Side-chain replacements in a minibinder against truncated hemoglobin GlbO

The target was the group 2 truncated hemoglobin GlbO: MPSSDSPRAVASLTLKTQPAPGQPAPTQSFYEAVGGEATFERLANAFYAQVAEDPIMRPMYPDEDLRPAARRLQMFLEQYWGGPHTYSEERGHPRLRMRHAPYAIGERERDAWLRCMRHAMDEVALAPEYDRVMWEYMERAADFMRNA

The starting design was a three-helix minibinder of 75 residues: GMSEEELFNFVADTVYAKLKKVYDDMKKEGASDEEIKKVLEEESDKGWKIFKPVLGNGFESVEEFKKEMLSWFFN

The two are predicted to dock like this:
């Protein structure tokens, strides 16, 4: 459940305008507003169902079983949008290791990723204002991930 | 699946790969170290905003994160 970091995550998602249909109330996280865990589980599963059949995206995942990748995406998106994040009882934080880039991600890979994600978002069918906000994030993330 | 440490390092590798491309491209174009440093700081800020839920588990601040990212190129 939410940890001591919850105020920062919630604050980052607080909207300053009056709520419209499909927008979160000022005290409700985006995560809660779109349906919480069930919504992000559906989104991640739908995305990886597309990845499994996409000739550009599938080779980028070396494991035969994509379910762990779907869980990781779900957890990341839940945290980003104000949901629970994994809290470790460990006092330290994860250690950096030697940096490397396992795959080249060019425009073709970016476009394939967004195609898979657009399909998944269409399947989840968020209210238009939530869809727009989340899609804008997906575009920024995909653009940033380009490394070739 | 992926542990918190694995996810953190996957995200850090994603940022690194983007910064390395920017660094390599700017070096090819003859940019100065100061020009490259400024752009890498800007890209690090973008990466922080996109991946903050994970990067914030391993860095106390965006300033600490940016310092670490630049150290990969300007030791």
């Amino acid at each position: 459940m939410p940890s001591s970091d919850s105020p920062r995550a919630v604050a980052s998602l607080t909207l300053k305008t009056q709520p419209a249909p499909g927008q979160p109330a000022p005290t409700q996280s985006f995560y809660e507003a779109v349906g919480g865990e069930a919504t992000f589980e559906r989104l991640a599963n739908a995305f990886y169902a597309q990845v499994a059949e996409d000739p550009i995206m599938r080779p980028m995942y070396p494991d035969e079983d994509l379910r762990p990748a779907a869980r990781r995406l779900q957890m990341f998106l839940e945290q980003y949008w104000g949901g629970p994040h994994t809290y470790s009882e460990e006092r330290g934080h994860p250690r950096l290791r030697m940096r490397h880039a396992p795959y080249a991600i060019g425009e073709r890979e970016r476009d394939a990723w967004l195609r898979c994600m657009r399909h998944a978002m269409d399947e989840v069918a968020l209210a238009p204002e939530y869809d727009r906000v989340m899609w804008e994030y997906m575009e920024r993330a995909a653009d940033f991930m380009r490394n070739a | 699946g992926m542990s918190e440490e694995e996810l953190f390092n996957f995200v850090a590798d994603t940022v690194y790969a983007k910064l390395k491309k920017v660094y390599d491209d700017m070096k090819k174009e003859g940019a100065s170290d100061e020009e490259i440093k400024k752009v890498l700081e800007e890209e690090s800020d973008k990466g922080w905003k996109i991946f903050k839920p994970v990067l914030g588990n391993g860095f106390e601040s965006v300033e600490e994160f940016k310092k670490e990212m630049l150290s990969w190129f300007f030791n």

The site on GlbO combined a largely hydrophobic helical surface, including Phe76, Tyr137, Phe144 and Met145, with a long loop bearing Tyr87, Pro94, Leu96 and several arginines. All structures and outcomes described here were model predictions, not experimental results. Each step replaced binder residues in the parent sequence, meaning the best design up to that point.

The first step changed glutamate 5 to asparagine, isoleucine 50 to glutamate, glycine 58 to isoleucine and glutamate 68 to arginine. Ile50 had rested against the target's Tyr137, Ala141 and Phe144, and Gly58 had hydrogen-bonded to its His93. The mutant was predicted to be strongly affinity-reducing and was set aside. No reliable complex emerged. A charge on the hydrophobic surface was a plausible cause, although the four effects could not be separated.

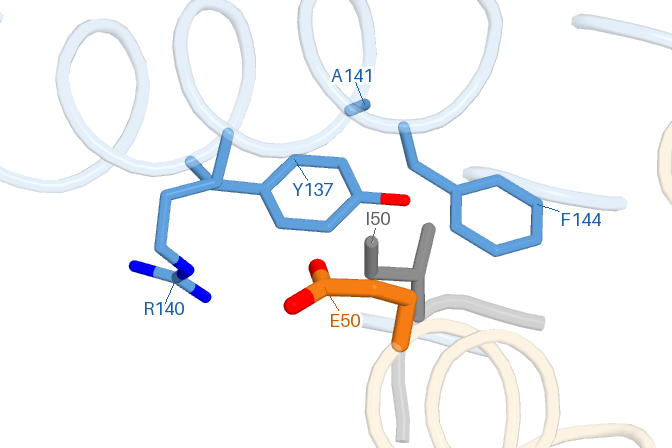
Isoleucine 50 (old side chain, gray) to glutamate (new, orange), beside target Tyr137, Ala141 and Phe144 (blue). In every panel, a dashed line is a polar contact in that particular model; a bond that most other predictions lack is treated as absent in the text.

The second step changed lysine 18 to phenylalanine. The lysine had lain against target Phe144 and hydrogen-bonded to the backbone of target Arg146. For predicted binding, the replacement was very harmful, leaving the binder's position uncertain. Lysine offers a hydrocarbon stem and a polar tip, and a ring probably could not fill both roles.

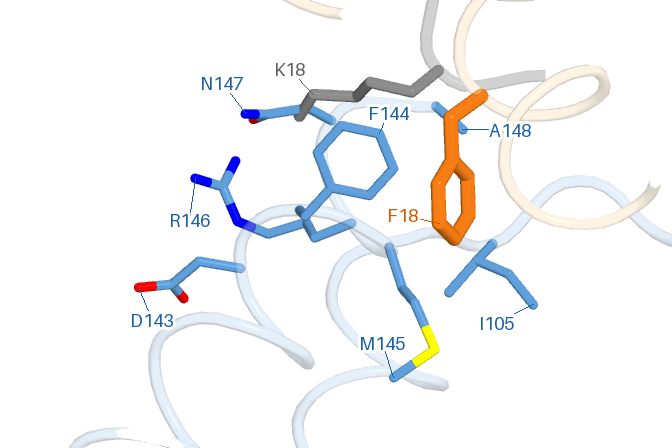
Lysine 18 to phenylalanine, beside target Phe144 and Arg146.

The third step changed glutamate 5, which had grazed target Pro94 and Arg95, to tyrosine. In the calculations, this appeared to compromise binding, and no dependable arrangement was found. Such faint contacts did not explain the loss, though the acid may have complemented the arginine-rich loop.

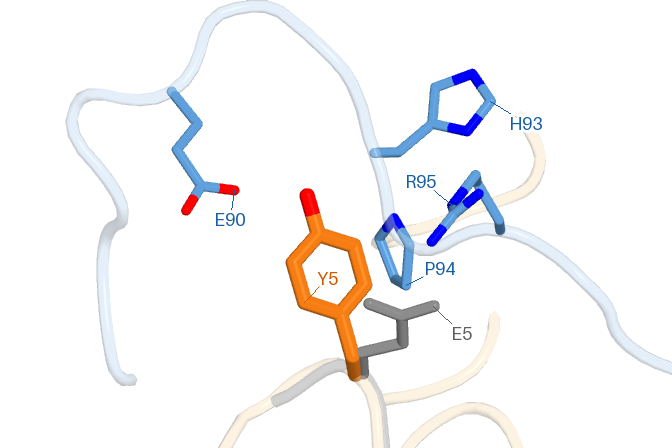
Glutamate 5 to tyrosine, overlaid on the parent's pose near target Pro94 and Arg95.

The fourth step changed asparagine 9, which had hydrogen-bonded to the backbone of target Arg97, to arginine. Judged against the parent sequence, the variant's modelled hold was looser. Its placement was unresolved, perhaps because a long cationic side chain was ill suited to a loop already bearing positive charges.

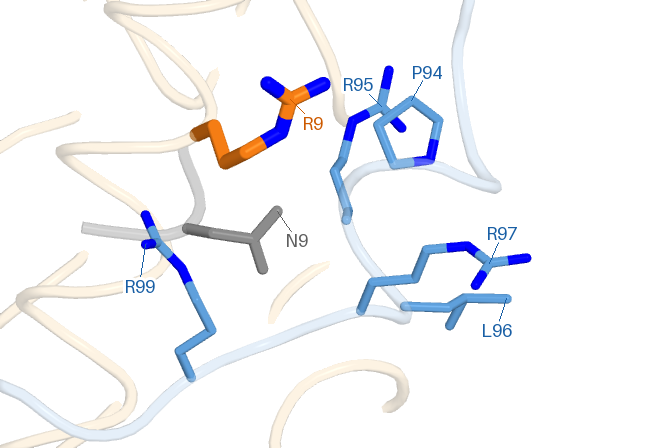
Asparagine 9 to arginine, beside target Arg95, Arg97 and Arg99.

The fifth step changed glutamate 4 to proline, glutamate 5 to aspartate, phenylalanine 8 to tyrosine and glutamate 43 to arginine. Only Phe8 had made substantial contact, with target Pro94 and Leu96. The prediction classed the mutant as sharply affinity-reducing and supplied no trustworthy interface. Proline and aspartate might have disturbed the start of the binder's first helix, but neither was tested alone.

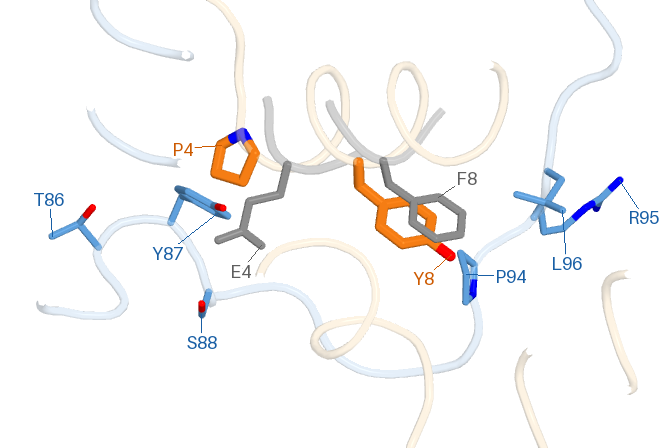
Glutamate 4 to proline and phenylalanine 8 to tyrosine, near target Tyr87, Pro94 and Leu96.

The sixth step changed methionine 2 to threonine, alanine 17 to isoleucine, lysine 21 to leucine and glycine 47 to tryptophan. On the target, Met2 had met Arg72 and Ala17 had met Asn147, while the other two made only glancing contact. The combination was very harmful to computed binding, with no well-defined complex. Tryptophan in a space sized for glycine, near target Phe144, was one possible source of crowding.

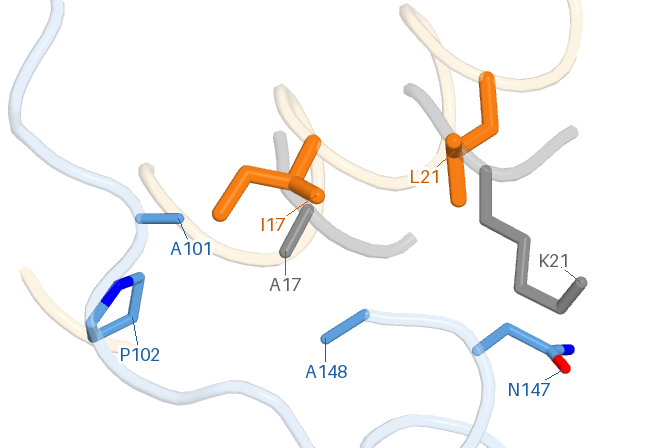
Alanine 17 to isoleucine and lysine 21 to leucine, near target Pro102 and Asn147.

The seventh step changed glutamate 4, which had brushed target Thr86, Tyr87 and Ser88, to leucine. As modelled, this appeared neutral for binding. Leucine settled against Tyr87, but the added nonpolar contact seemed insufficient to matter, and the parent sequence was retained.

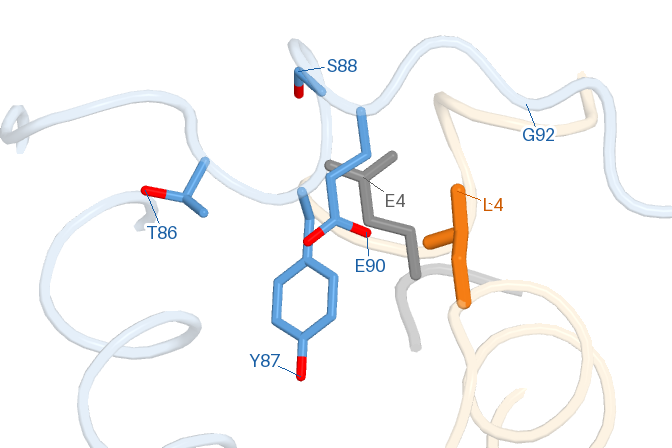
Glutamate 4 to leucine, beside target Thr86, Tyr87 and Ser88.

The eighth step changed phenylalanine 8 to isoleucine, aspartate 13 to asparagine, isoleucine 50 to valine and proline 53 to aspartate. Asp13 had formed salt bridges with target Arg97 and Arg99, and Pro53 had leaned on target Gln79 and Tyr80. The variant's predicted hold was far looser than the parent's, and its orientation was doubtful. Lost charge pairing and poorer packing on the helical surface could both have contributed.

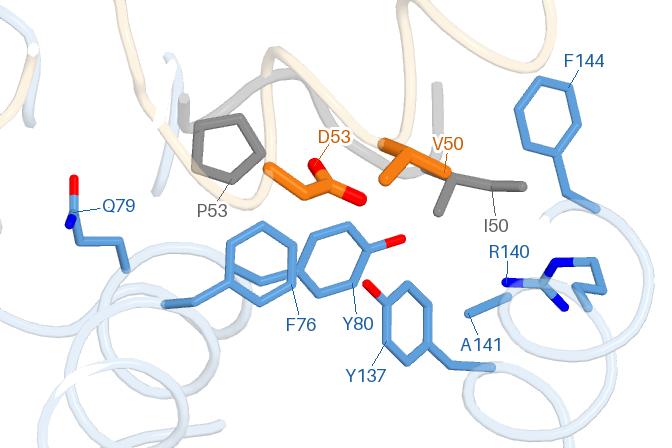
Isoleucine 50 to valine and proline 53 to aspartate, overlaid on the parent's pose near target Tyr80, Tyr137 and Phe144.

The ninth step changed aspartate 13, the partner of those two arginines, to glutamate. The mutant was computed to be affinity-neutral and was not kept. The binder shifted, and Glu13 paired with target Arg99, hydrogen-bonded to the backbone of Arg97 and touched Leu96. The loop apparently accommodated a longer acid by exchanging contacts.

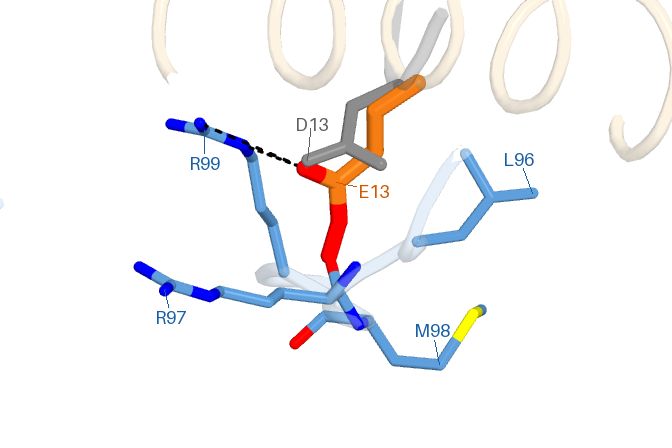
Aspartate 13 to glutamate, with the parent overlaid on the new pose near target Arg97 and Arg99.

The tenth step changed glutamate 4 to lysine, phenylalanine 8 to aspartate, aspartate 13 to glutamine and lysine 46 to glycine. The first three had faced the target's long loop, and Lys46 had flanked its Phe144. For expected binding, the set was harmful, and it yielded no credible complex. Removal of the salt bridges or a helix-loosening glycine may have been responsible.

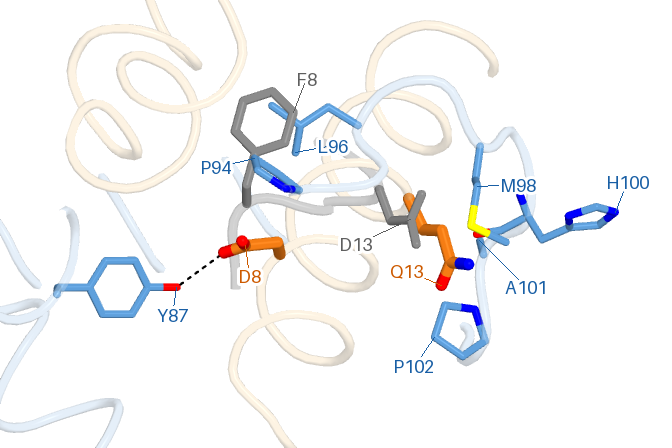
Aspartate 13 to glutamine and phenylalanine 8 to aspartate, near target Pro94, Leu96 and Met98.

The eleventh step changed threonine 14 to phenylalanine, valine 15 to alanine, lysine 18 to isoleucine and lysine 46 to methionine. Thr14 had touched target Met145, and the others had surrounded target Phe144. By prediction, the set appeared to compromise binding severely, and the binder could not be placed reliably. As in the second step, the Lys18 hydrogen bond was forfeited, though altered packing could have mattered as much.

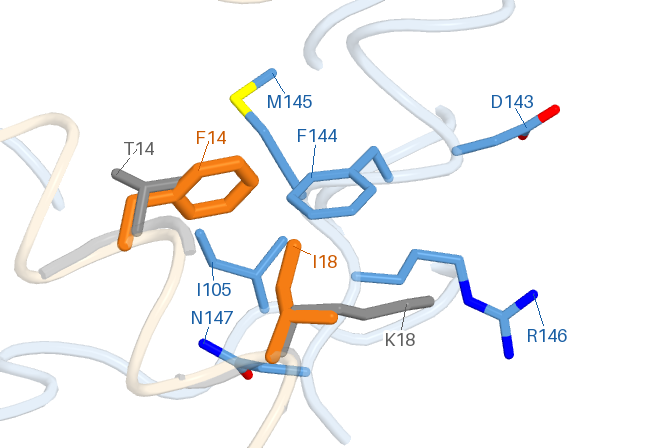
Lysine 18 to isoleucine and threonine 14 to phenylalanine, overlaid on the parent's pose near target Phe144 and Met145.

The twelfth step changed glutamate 4 to glutamine, phenylalanine 10 to alanine, threonine 14 to leucine and glycine 56 to serine. Glu4 had skimmed the target's loop and Thr14 had met its Met145, while the others lacked steady contacts. Judged against the parent sequence, the modelled hold was firmer, and all four were carried forward. Gln4 hydrogen-bonded to target Gln79 and lay against Tyr87, Leu14 stayed on Met145, and binder Leu7 reached target Met75 and Phe76. Glutamine's ability to both pack and hydrogen-bond may have helped, but no replacement could be credited individually.

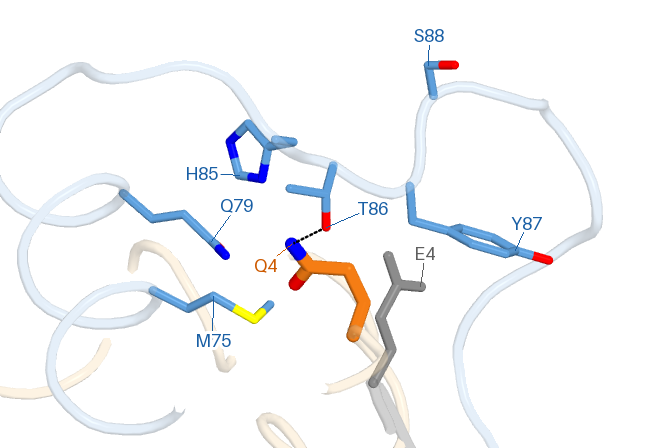
Glutamate 4 to glutamine, beside target Gln79 and Tyr87.

The thirteenth step changed phenylalanine 8, still resting on target Pro94 and Leu96, to valine. For predicted binding this was beneficial, and it entered the parent sequence. Valine made no steady target contact, and binder Asn9 released target Arg97. However, binder Lys18 and Phe51 gained packing with target Asn147 and Met145, respectively, and binder Asn57 hydrogen-bonded to target Gln79. Removing the ring probably let the binder seat better elsewhere. Earlier replacements here had come in groups, which obscured their own effects.

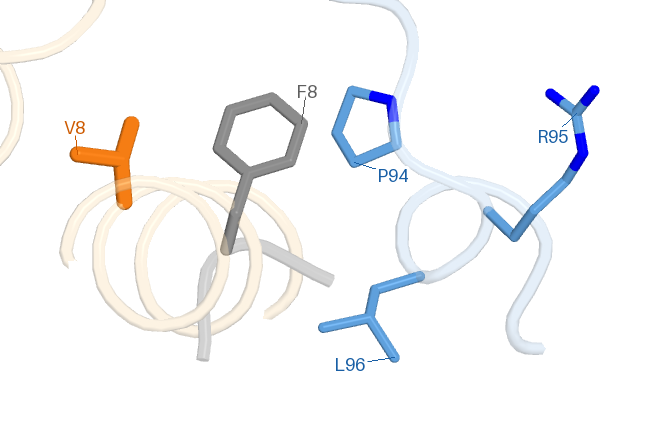
Phenylalanine 8 to valine, beside target Pro94 and Leu96.

The fourteenth step changed serine 3, at the fringe of target Met75, to threonine. The replacement appeared neutral in the calculations and was not adopted. Threonine remained just as peripheral, and a salt bridge from binder Glu60 to target Arg91 disappeared without evident cost.

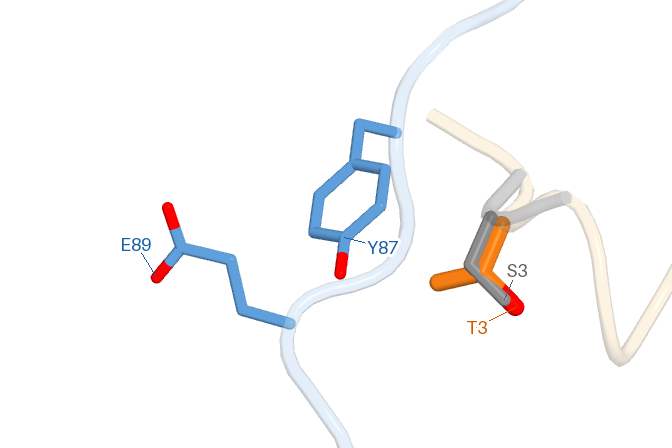
Serine 3 to threonine, with target Tyr87 and Glu89.

The fifteenth step changed phenylalanine 59, a loop residue lightly touching target Arg91, to leucine. The computed hold was neither firmer nor looser, so phenylalanine stayed. Leucine met target Pro94 and binder Glu68 met target Leu96, while the Glu60 salt bridge was lost again. These seemed to be minor rearrangements along the loop.

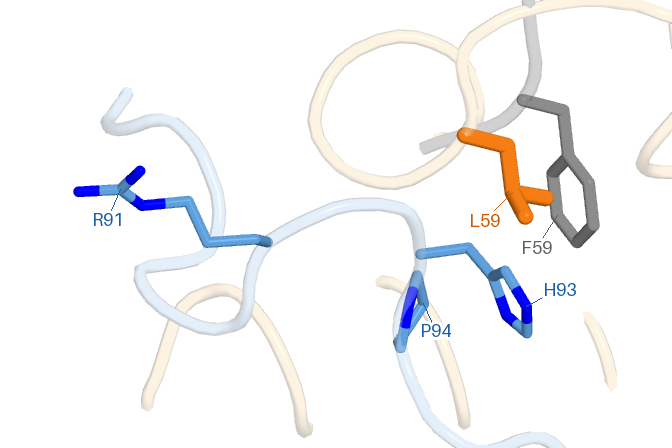
Phenylalanine 59 to leucine, beside target Arg91 and Pro94.

The sixteenth step changed glutamate 68, a third-helix residue by then lacking steady target contact, to alanine. The mutant was predicted to be affinity-enhancing and became the parent sequence. Alanine only grazed target Leu96, but binder Gln4 added contacts with target Thr86 and Ser88, and binder Lys20 reached target Pro102. The Glu60 salt bridge was lost here too. Removing a charge near hydrophobic Leu96 may have helped, although the new contacts lay mostly elsewhere.

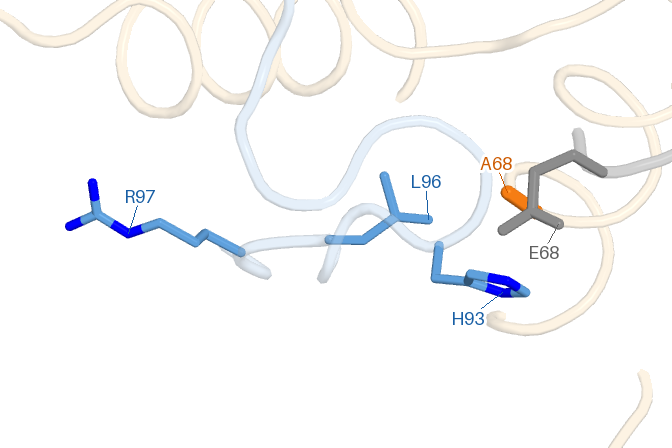
Glutamate 68 to alanine, near target His93, Leu96 and Arg97.

The seventeenth step changed glutamine 4 to tyrosine, tyrosine 16 to valine, proline 53 to isoleucine and valine 54 to tyrosine. Gln4 had hydrogen-bonded to target Gln79 and Thr86, and the others had touched target Met98, Tyr80 and Phe76, respectively. For modelled binding, the set was very harmful, giving no settled interface. Disruption of the glutamine's bonds and crowding at Phe76 were both plausible.

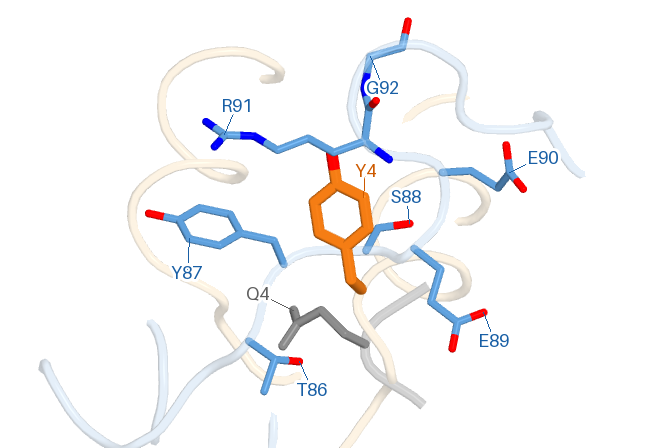
Glutamine 4 to tyrosine, overlaid on the parent's pose near target Thr86, Tyr87 and Ser88.

The eighteenth step changed alanine 12 to methionine, tyrosine 16 to phenylalanine, isoleucine 50 to tryptophan and glutamate 64 to methionine. Ile50 had nestled among target Tyr137, Arg140, Ala141 and Phe144, while the others bordered the long loop. In the prediction, binding appeared greatly compromised, and the geometry was uncertain. Tryptophan may have been too large, though position 50 was never varied alone.

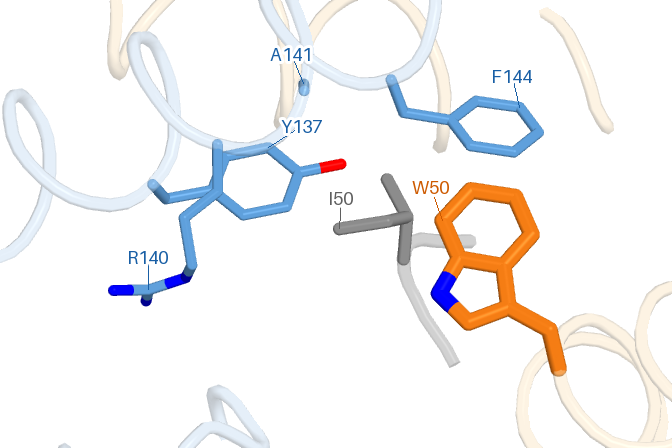
Isoleucine 50 to tryptophan, overlaid on the parent's pose near target Tyr137 and Phe144.

The best design came from the sixteenth step and was predicted to bind far better than the start. It carried Gln4, Val8, Ala10, Leu14, Ser56 and Ala68: GMSQEELVNAVADLVYAKLKKVYDDMKKEGASDEEIKKVLEEESDKGWKIFKPVLSNGFESVEEFKKAMLSWFFN

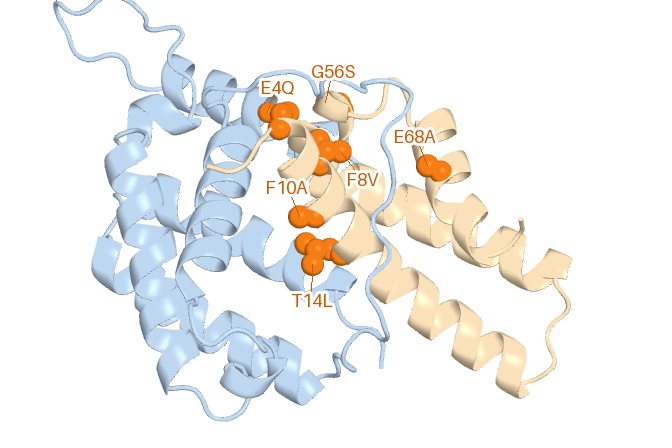
The final complex, with the target pale blue, the binder pale orange and side chains differing from the start as orange spheres.

The predictions favored a binder that covered the target's helical surface with nonpolar side chains: Leu7, Val11, Phe51 and Val54 on target Phe76, Leu14 on Met145, and Val15 and Ile50 on Phe144. Around these, they favored polar groups able to bond to the target's backbone, namely lysine at binder position 18, asparagine at 9 and, on less direct evidence, glutamine at 4. Either acid served at 13, while the smaller valine at 8 and alanine at 68 each helped despite making little contact. The predictions argued against phenylalanine at 18, tyrosine at 5 and arginine at 9. Charge or extra bulk at 50 and loss of the acid at 13 also looked best avoided, although that evidence came only from combined replacements.